The target was a DUF488 domain-containing protein from Gilvimarinus: MKPVVAIKRLYDNASPQDGMRILVDRLWPRERKREDLNIDDWQQHAAPSNGLRQCWLRGELTPEAFSHAYRNELNNNPDNLTLLLRHARNGRLTLLSANRDPNQSPLPILRQYLLDTLAEEDRHCQSEPSSPICYGQAAKTKP

The starting design was a 71-residue minibinder: EILDYEKMSREEVEDVLENIIGPDLEYVLKLAAKDPPSDDERGQIIGEGDTVSIGLELAAKRLRKIENGEN

Computed backbone of the complex, before any changes:
């Protein structure tokens, strides 16, 4: 089964087809209580760092440079993505942003990063099935 | 998330100041007024504060360009 990672605006109506609904913004939506949002979790540390946000807001980065820097942050902090990768491998993960247009947010970059990572894991597991990466990813079922 | 200030008219910049930056600042001040804020709230204050500060800087820069007759 191929992984499905979707992108949706936080405030759009939830659908059963969304699967796991995970908010990935650095900042919590202002004046919103968790019970008023239909999300399964908030993964703020999977969002771009505050430093990278500042550079982007100041216009110091092209979209390509931002994407490269953000992917480097993801590479350097793989533990921040463990839960997202698990949900994506189960086939139904929807990334949420409060951004007015989530396709103009960092979410498309994160989505592609997750898919690339899963594809790389699949290729590695085909050539080395006993690898801790393959076993650890599949065997994490309890805290 | 990213507003293109370089292309805004004066009216558009004023709208951003009134309807985006102003409310953002009010929210930051509300969080900062808590005694004491939690560690998570302190992180929120810094992040929201950065957004406000950078937005004000860019809005002011754009207004100066408009006053100088630049597009």
């Amino acid at each position: 089964m191929k992984p499905v990672v979707a992108i949706k605006r936080l405030y759009d109506n939830a659908s059963p087809q969304d699967g796991m609904r995970i908010l990935v913004d650095r900042l919590w939506p202002r004046e919103r209580k968790r019970e008023d949002l239909n999300i399964d979790d908030w993964q703020q540390h999977a969002a771009p760092s505050n430093g990278l946000r500042q550079c982007w807001l100041r216009g110091e980065l092209t979209p390509e440079a931002f994407s490269h820097a953000y992917r480097n942050e993801l590479n350097n902090n793989p533990d921040n993505l463990t839960l997202l990768l698990r949900h994506a491998r189960n086939g139904r993960l929807t990334l949420l942003s409060a951004n007015r247009d989530p396709n103009q947010s960092p979410l498309p970059i994160l989505r592609q990063y997750l898919l690339d990572t899963l594809a790389e894991e699949d290729r590695h597991c085909q050539s080395e099935p006993s690898s801790p990466i393959c076993y650890g990813q599949a065997a994490k079922t309890k805290p | 998330e990213i507003l293109d200030y370089e292309k805004m008219s004066r009216e558009e910049v004023e709208d951003v100041l009134e309807n985006i930056i102003g409310p953002d600042l009010e929210y930051v001040l509300k969080l900062a007024a808590k005694d004491p804020p939690s560690d998570d709230e302190r992180g929120q204050i810094i992040g929201e504060g950065d957004t406000v500060s950078i937005g004000l800087e860019l809005a002011a820069k754009r207004l100066r360009k408009i006053e100088n007759g630049e597009n």

The site on the target spans a loop, Arg26 to Glu31, and a helical stretch, Asn50 to Arg58, along with a few neighbors. Both parts mix positively charged arginines with hydrophobic leucine and tryptophan. Every structure and binding effect described here was predicted, and none was measured.

The first mutant changed Gln44 to Val in the binder's second helix. The starting design had no reliable placement on the target, so the glutamine's contacts were unknown. The binder bearing valine was predicted to stick worse than the start. It could not be placed either, leaving the loss unexplained.

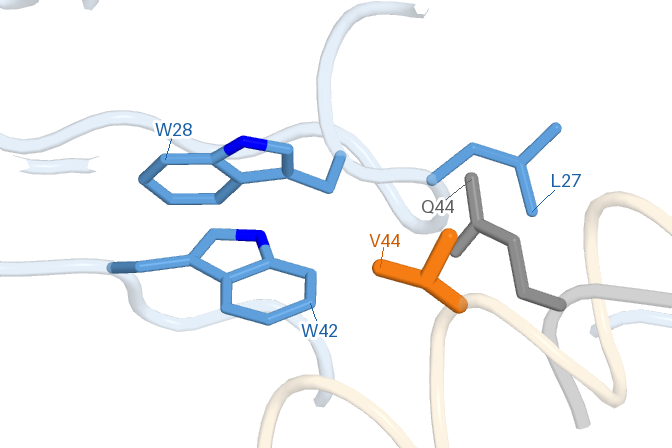
Gln44 to Val near target Leu27, Trp28 and Trp42, with the old side chain gray, the new one orange and target residues blue. Only one of the repeated predictions is pictured each time, with dashes for its possible hydrogen bonds; only those that persist from model to model count as bonds in the text.

Farther along that helix came Glu57 to Ser, again with the original contacts unknown. In silico, affinity declined relative to the start. Serine is shorter and uncharged, but no dependable structure showed which difference mattered.

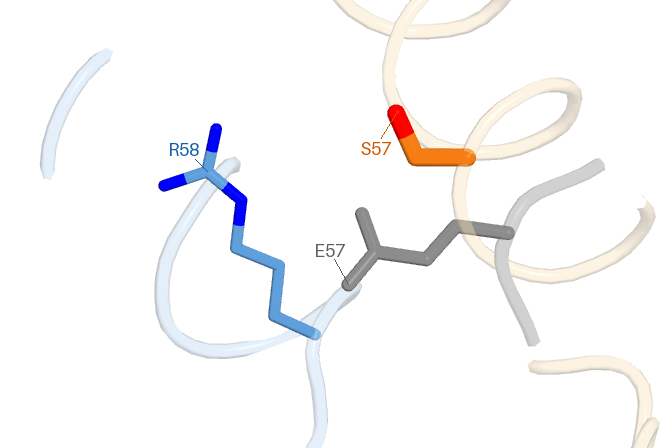
Glu57 to Ser near target Arg58.

Gly47 to Leu added a side chain to the second helix, at another position with no known contacts. Predicted affinity turned out higher, and this became the best design so far. The binder now had a well-defined position, with the leucine against the target's Arg26, Leu27 and Asn50. It probably filled space that glycine left empty, and may also have steadied the helix.

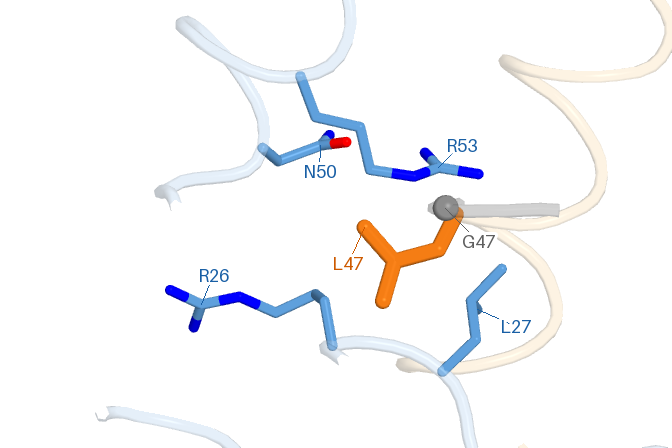
Gly47 to Leu among target Arg26, Leu27, Asn50 and Arg53.

The next mutant paired Lys30 to His in the first helix with Asp50 to Asn in the second. The lysine had formed a salt bridge with target Glu31, while the aspartate hydrogen-bonded to target Asn50 and Gln54. There was reason to expect much weaker binding from this pair. The binder no longer docked convincingly, and losing either charge could have been responsible.

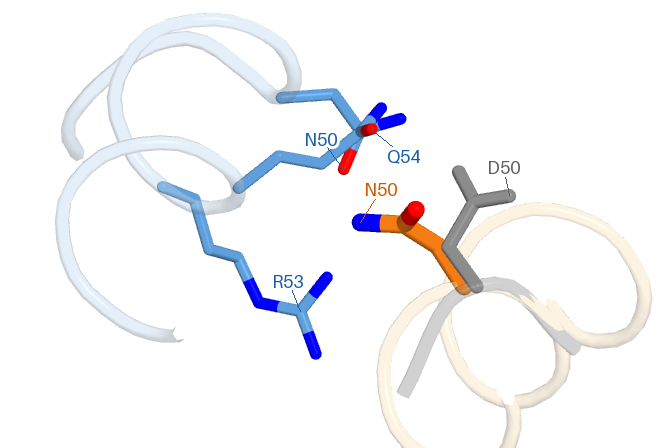
Asp50 to Asn, laid onto the earlier design's pose, near target Asn50, Arg53 and Gln54.

Glu57 to Asp shortened a binder side chain that now formed a salt bridge with target Arg58. With this mutation included, the binder was expected to underperform the best design so far. Its placement became uncertain. Since aspartate keeps the charge, glutamate's reach seemed to matter, which would fit the serine result too.

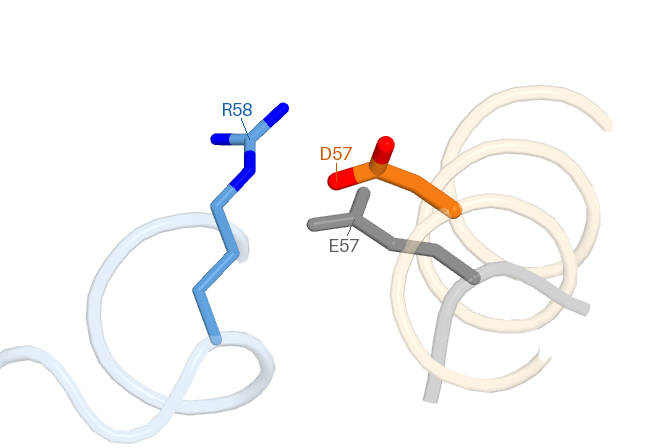
Glu57 to Asp near target Arg58.

Glu48 to Asp made the same swap where the second helix rested on target Leu27 and formed a salt bridge with target Arg30. In the model, this binder stuck far worse than the best design so far. No clear binding position emerged, but a shorter side chain may have been unable to cover the leucine.

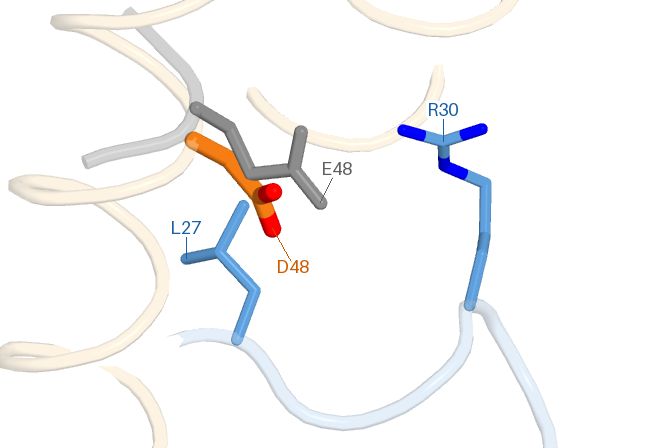
Glu48 to Asp beside target Leu27 and Arg30.

Ile2 to Arg altered the binder's N-terminal loop, where isoleucine lay against target Trp56 and Leu57. Computed affinity improved greatly, and the mutation was kept alongside Leu47. Arginine preserved both contacts and added hydrogen bonds to the backbone of target Trp56 and Leu61. Its long stem probably stood in for isoleucine while its polar tip anchored the loop. Elsewhere, binder Leu47 gained a backbone hydrogen bond to target Arg53, and binder Asp50 lost its bond to target Gln54.

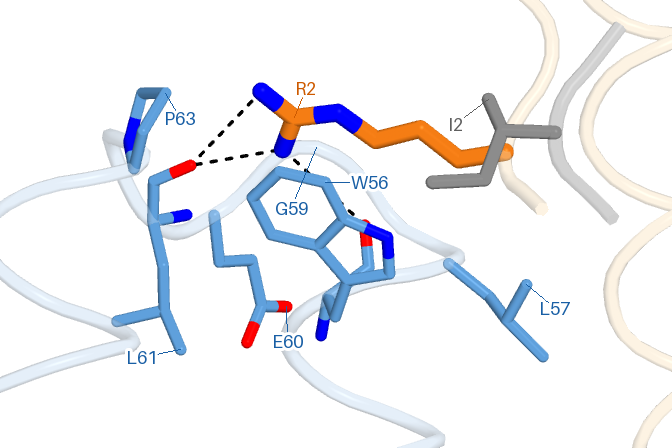
Ile2 to Arg near target Trp56, Leu57, Gly59 and Leu61.

Leu47 to Phe and Glu48 to Asp were then tried together. The leucine had touched target Arg26, Leu27 and Asn50, and the glutamate target Leu27 and Arg30. Predicted affinity came out far lower. Phenylalanine kept the leucine's packing partners, while aspartate held the salt bridge but lost target Leu27. Binder Gln44 also let go of target Trp28. Because the aspartate had already been costly alone, phenylalanine's share was unclear.

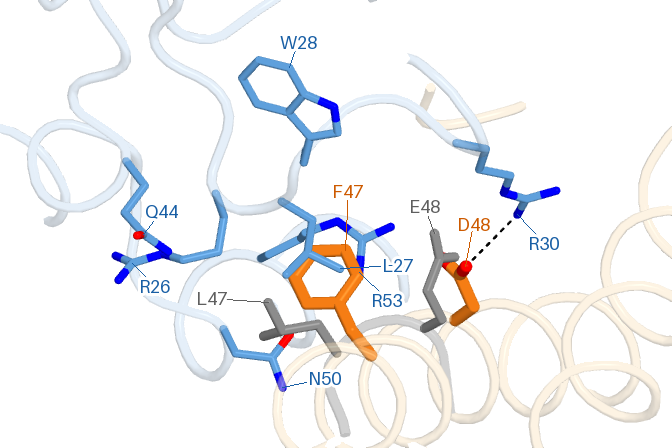
Leu47 to Phe and Glu48 to Asp among target Arg26, Leu27, Trp28, Arg30, Asn50 and Arg53.

Ile54 to Tyr replaced a second-helix residue nestled against target Gln54, Leu57 and Arg58. The calculations gave reason to expect much weaker binding. The mutant had no trustworthy placement, perhaps because the ring was too large for that space.

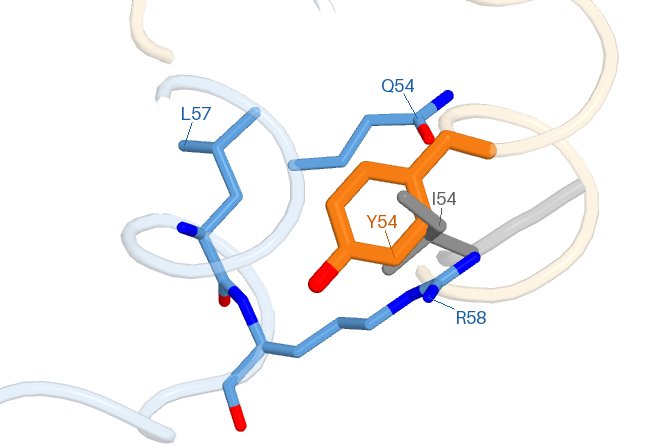
Ile54 to Tyr beside target Gln54, Leu57 and Arg58.

Asp50 to Leu put a hydrophobic side chain where the binder had hydrogen-bonded to target Asn50 and leaned on target Gln54. As long as it carried this leucine, the binder was predicted to fall far behind the best design so far. Its position was unresolved. Leucine's side chain cannot form hydrogen bonds, so it likely suited these polar neighbors poorly.

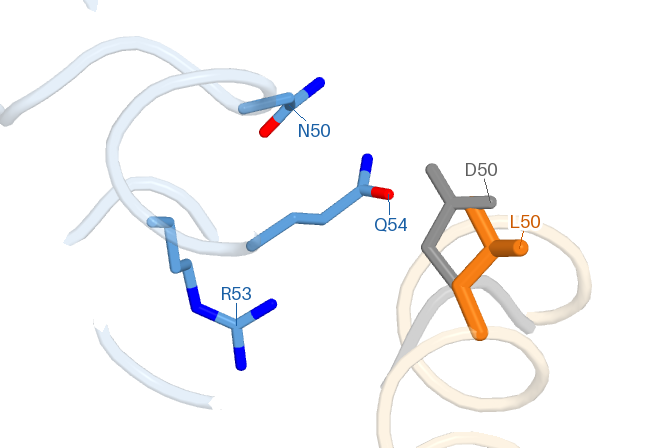
Asp50 to Leu near target Asn50, Arg53 and Gln54.

Asp50 to Glu offered those same partners a longer acid. The binder bearing glutamate was modelled as sticking worse than the best design so far. It hydrogen-bonded to both target Asn50 and Gln54, and binder Glu1 met target Asn99, but the backbone bond from binder Leu47 to target Arg53 disappeared. The extra length may have nudged the helix out of place.

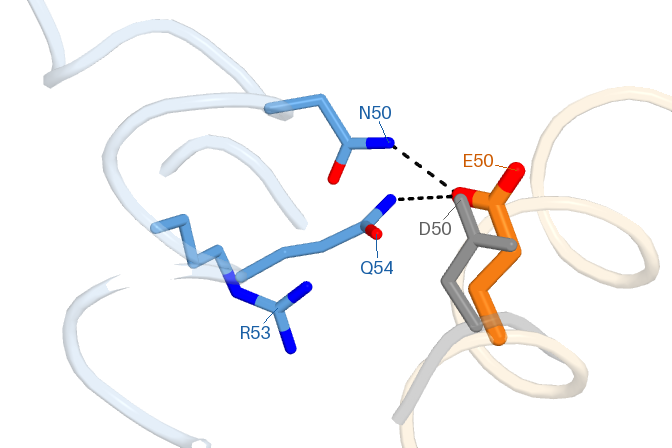
Asp50 to Glu near target Asn50, Arg53 and Gln54.

Another mutant combined Pro23 to Gln, in the first helix, with Glu48 to Tyr. The proline had only grazed target Arg30, while the glutamate paired with that arginine and touched target Leu27. In silico, affinity improved, and both mutations were carried forward.

The glutamine hydrogen-bonded to target Arg30. The tyrosine lay against target Leu27 and Arg30 and bonded to the backbone of target Trp28 and Arg30. Binder Gln44 gained contact with target Leu27 and a bond to the backbone of target Arg26, although binder Leu47 lost its bond to target Arg53. A closer fit to the loop plausibly outweighed the lost salt bridge, but neither mutation was tested alone.

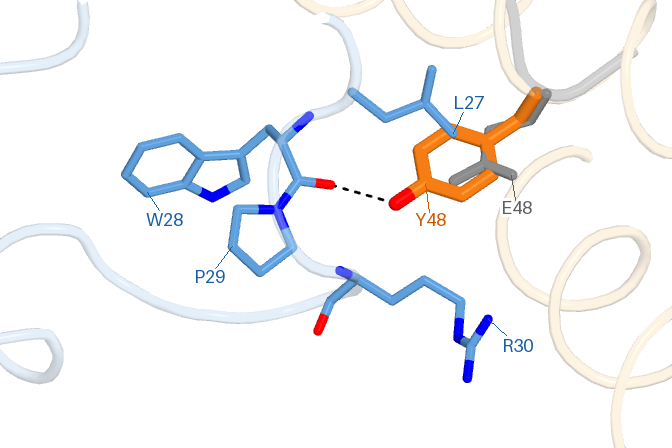
Glu48 to Tyr beside target Leu27, Trp28, Pro29 and Arg30.

Leu47 to Trp enlarged the binder residue facing target Arg26, Leu27 and Asn50. Computed affinity turned out much lower. Tryptophan traded target Asn50 for Arg53, and binder Asp50 regained its bond to target Gln54, but binder Gln23 and Gln44 lost hydrogen bonds to the target's loop. The bulky ring probably disturbed the fit around it.

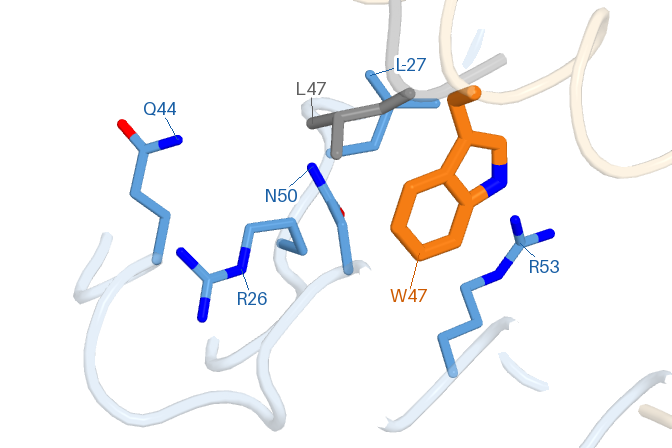
Leu47 to Trp among target Arg26, Leu27, Asn50 and Arg53.

Arg2 to Val came with Ile54 to Met. The arginine had bonded to the backbone of target Trp56 and Leu61, and the isoleucine had touched target Gln54, Leu57 and Arg58. There were grounds to expect far weaker binding. Valine still touched target Trp56 and Leu57 but made no hydrogen bonds, while both the methionine and binder Asp50 lost their packing against target Gln54. Either mutation could have contributed.

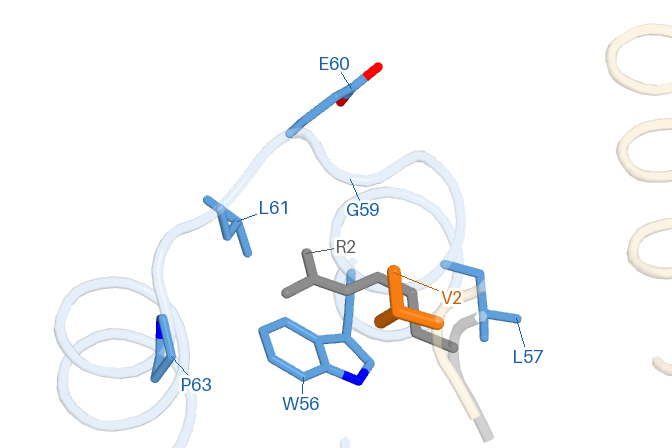
Arg2 to Val near target Trp56, Leu57, Gly59 and Leu61.

Gln23 to Ser shortened the first-helix residue that hydrogen-bonded to target Arg30. With serine included, the binder was predicted to track the best design so far closely, and glutamine stayed. Serine touched the arginine without bonding to it, suggesting that this hydrogen bond added little.

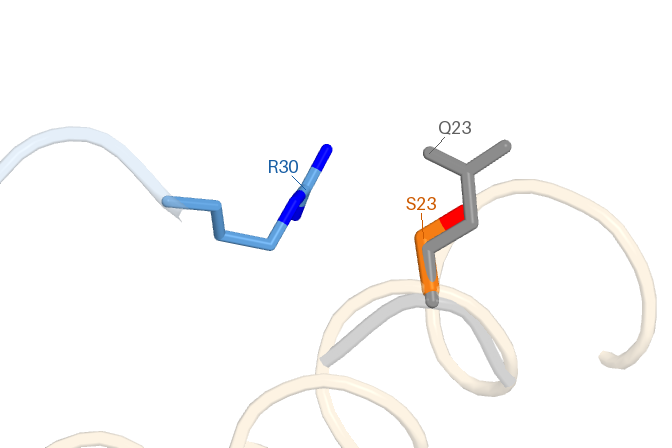
Gln23 to Ser beside target Arg30.

Gln23 to Pro was paired with Gln44 to Asn. The first glutamine had bonded to target Arg30, and the second to the backbone of target Arg26 and Trp28. The binder bearing both mutations was expected to stick worse than the best design so far. Proline merely brushed target Arg30, and asparagine hardly reached target Trp28. Shorter reach, proline's strain on a helix, or both might explain the decline.

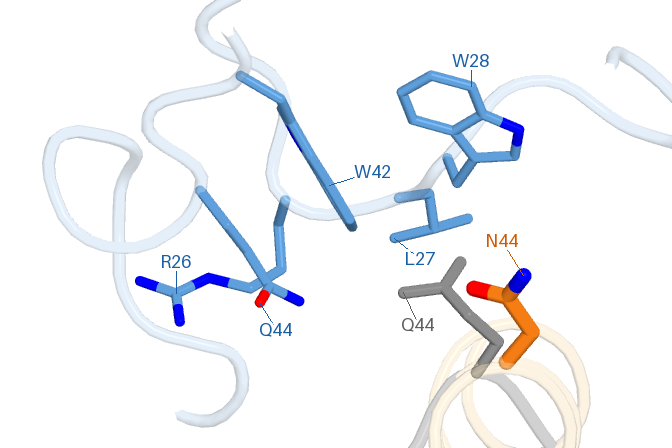
Binder Gln44 to Asn near target Arg26, Leu27, Trp28 and Trp42.

Glu1 to Asn changed the tip of the binder's N-terminal loop, which had only glancing contact with target Leu57 and Asn99. In silico, affinity was on par with the best design so far, and the mutation was not kept. Asparagine skimmed the same residues and target Trp56, so the position appeared peripheral.

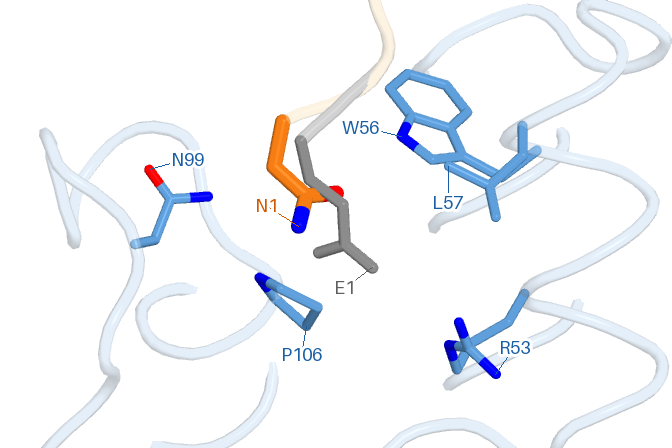
Glu1 to Asn near target Trp56, Leu57 and Asn99.

The best design overall carried Ile2 to Arg, Pro23 to Gln, Gly47 to Leu and Glu48 to Tyr. It had a confidently modelled interface and was predicted to bind far better than the start.

Its sequence was: ERLDYEKMSREEVEDVLENIIGQDLEYVLKLAAKDPPSDDERGQIILYGDTVSIGLELAAKRLRKIENGEN

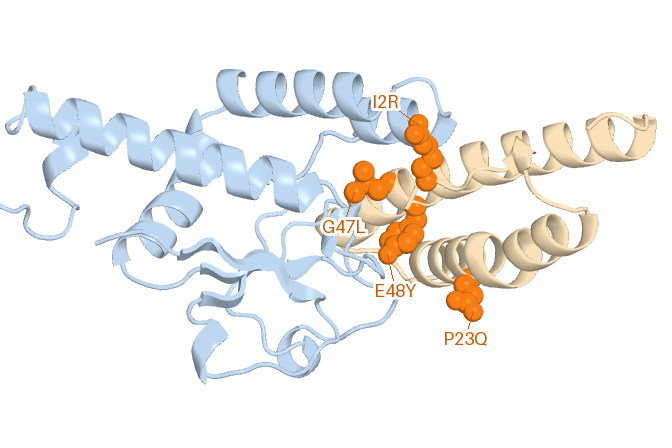
The whole final complex, with the target pale blue, the binder pale orange and side chains that differ from the start as orange spheres.

Against the target's loop, the predictions favored a binder helix with a medium-sized hydrophobic residue, leucine, at position 47, and a glutamine at 44 to reach the target's backbone. Tyrosine at 48, favored together with glutamine at 23, supplied both packing and hydrogen bonds. In the binder's first helix, Asp24, Tyr27 and Lys30 met target Arg30 and Glu31, though none was tested alone.

Along the target's helix, the predictions favored a short acid at binder position 50, isoleucine at 54 and a long acid at 57, with arginine at 2 bonding to the backbone around that helix's end. Binder positions 1 and 23 tolerated the small polar replacements tried. The changes to avoid were large rings at 47 or 54, shorter side chains at 44, 48 or 57, and a hydrophobic or longer residue at 50.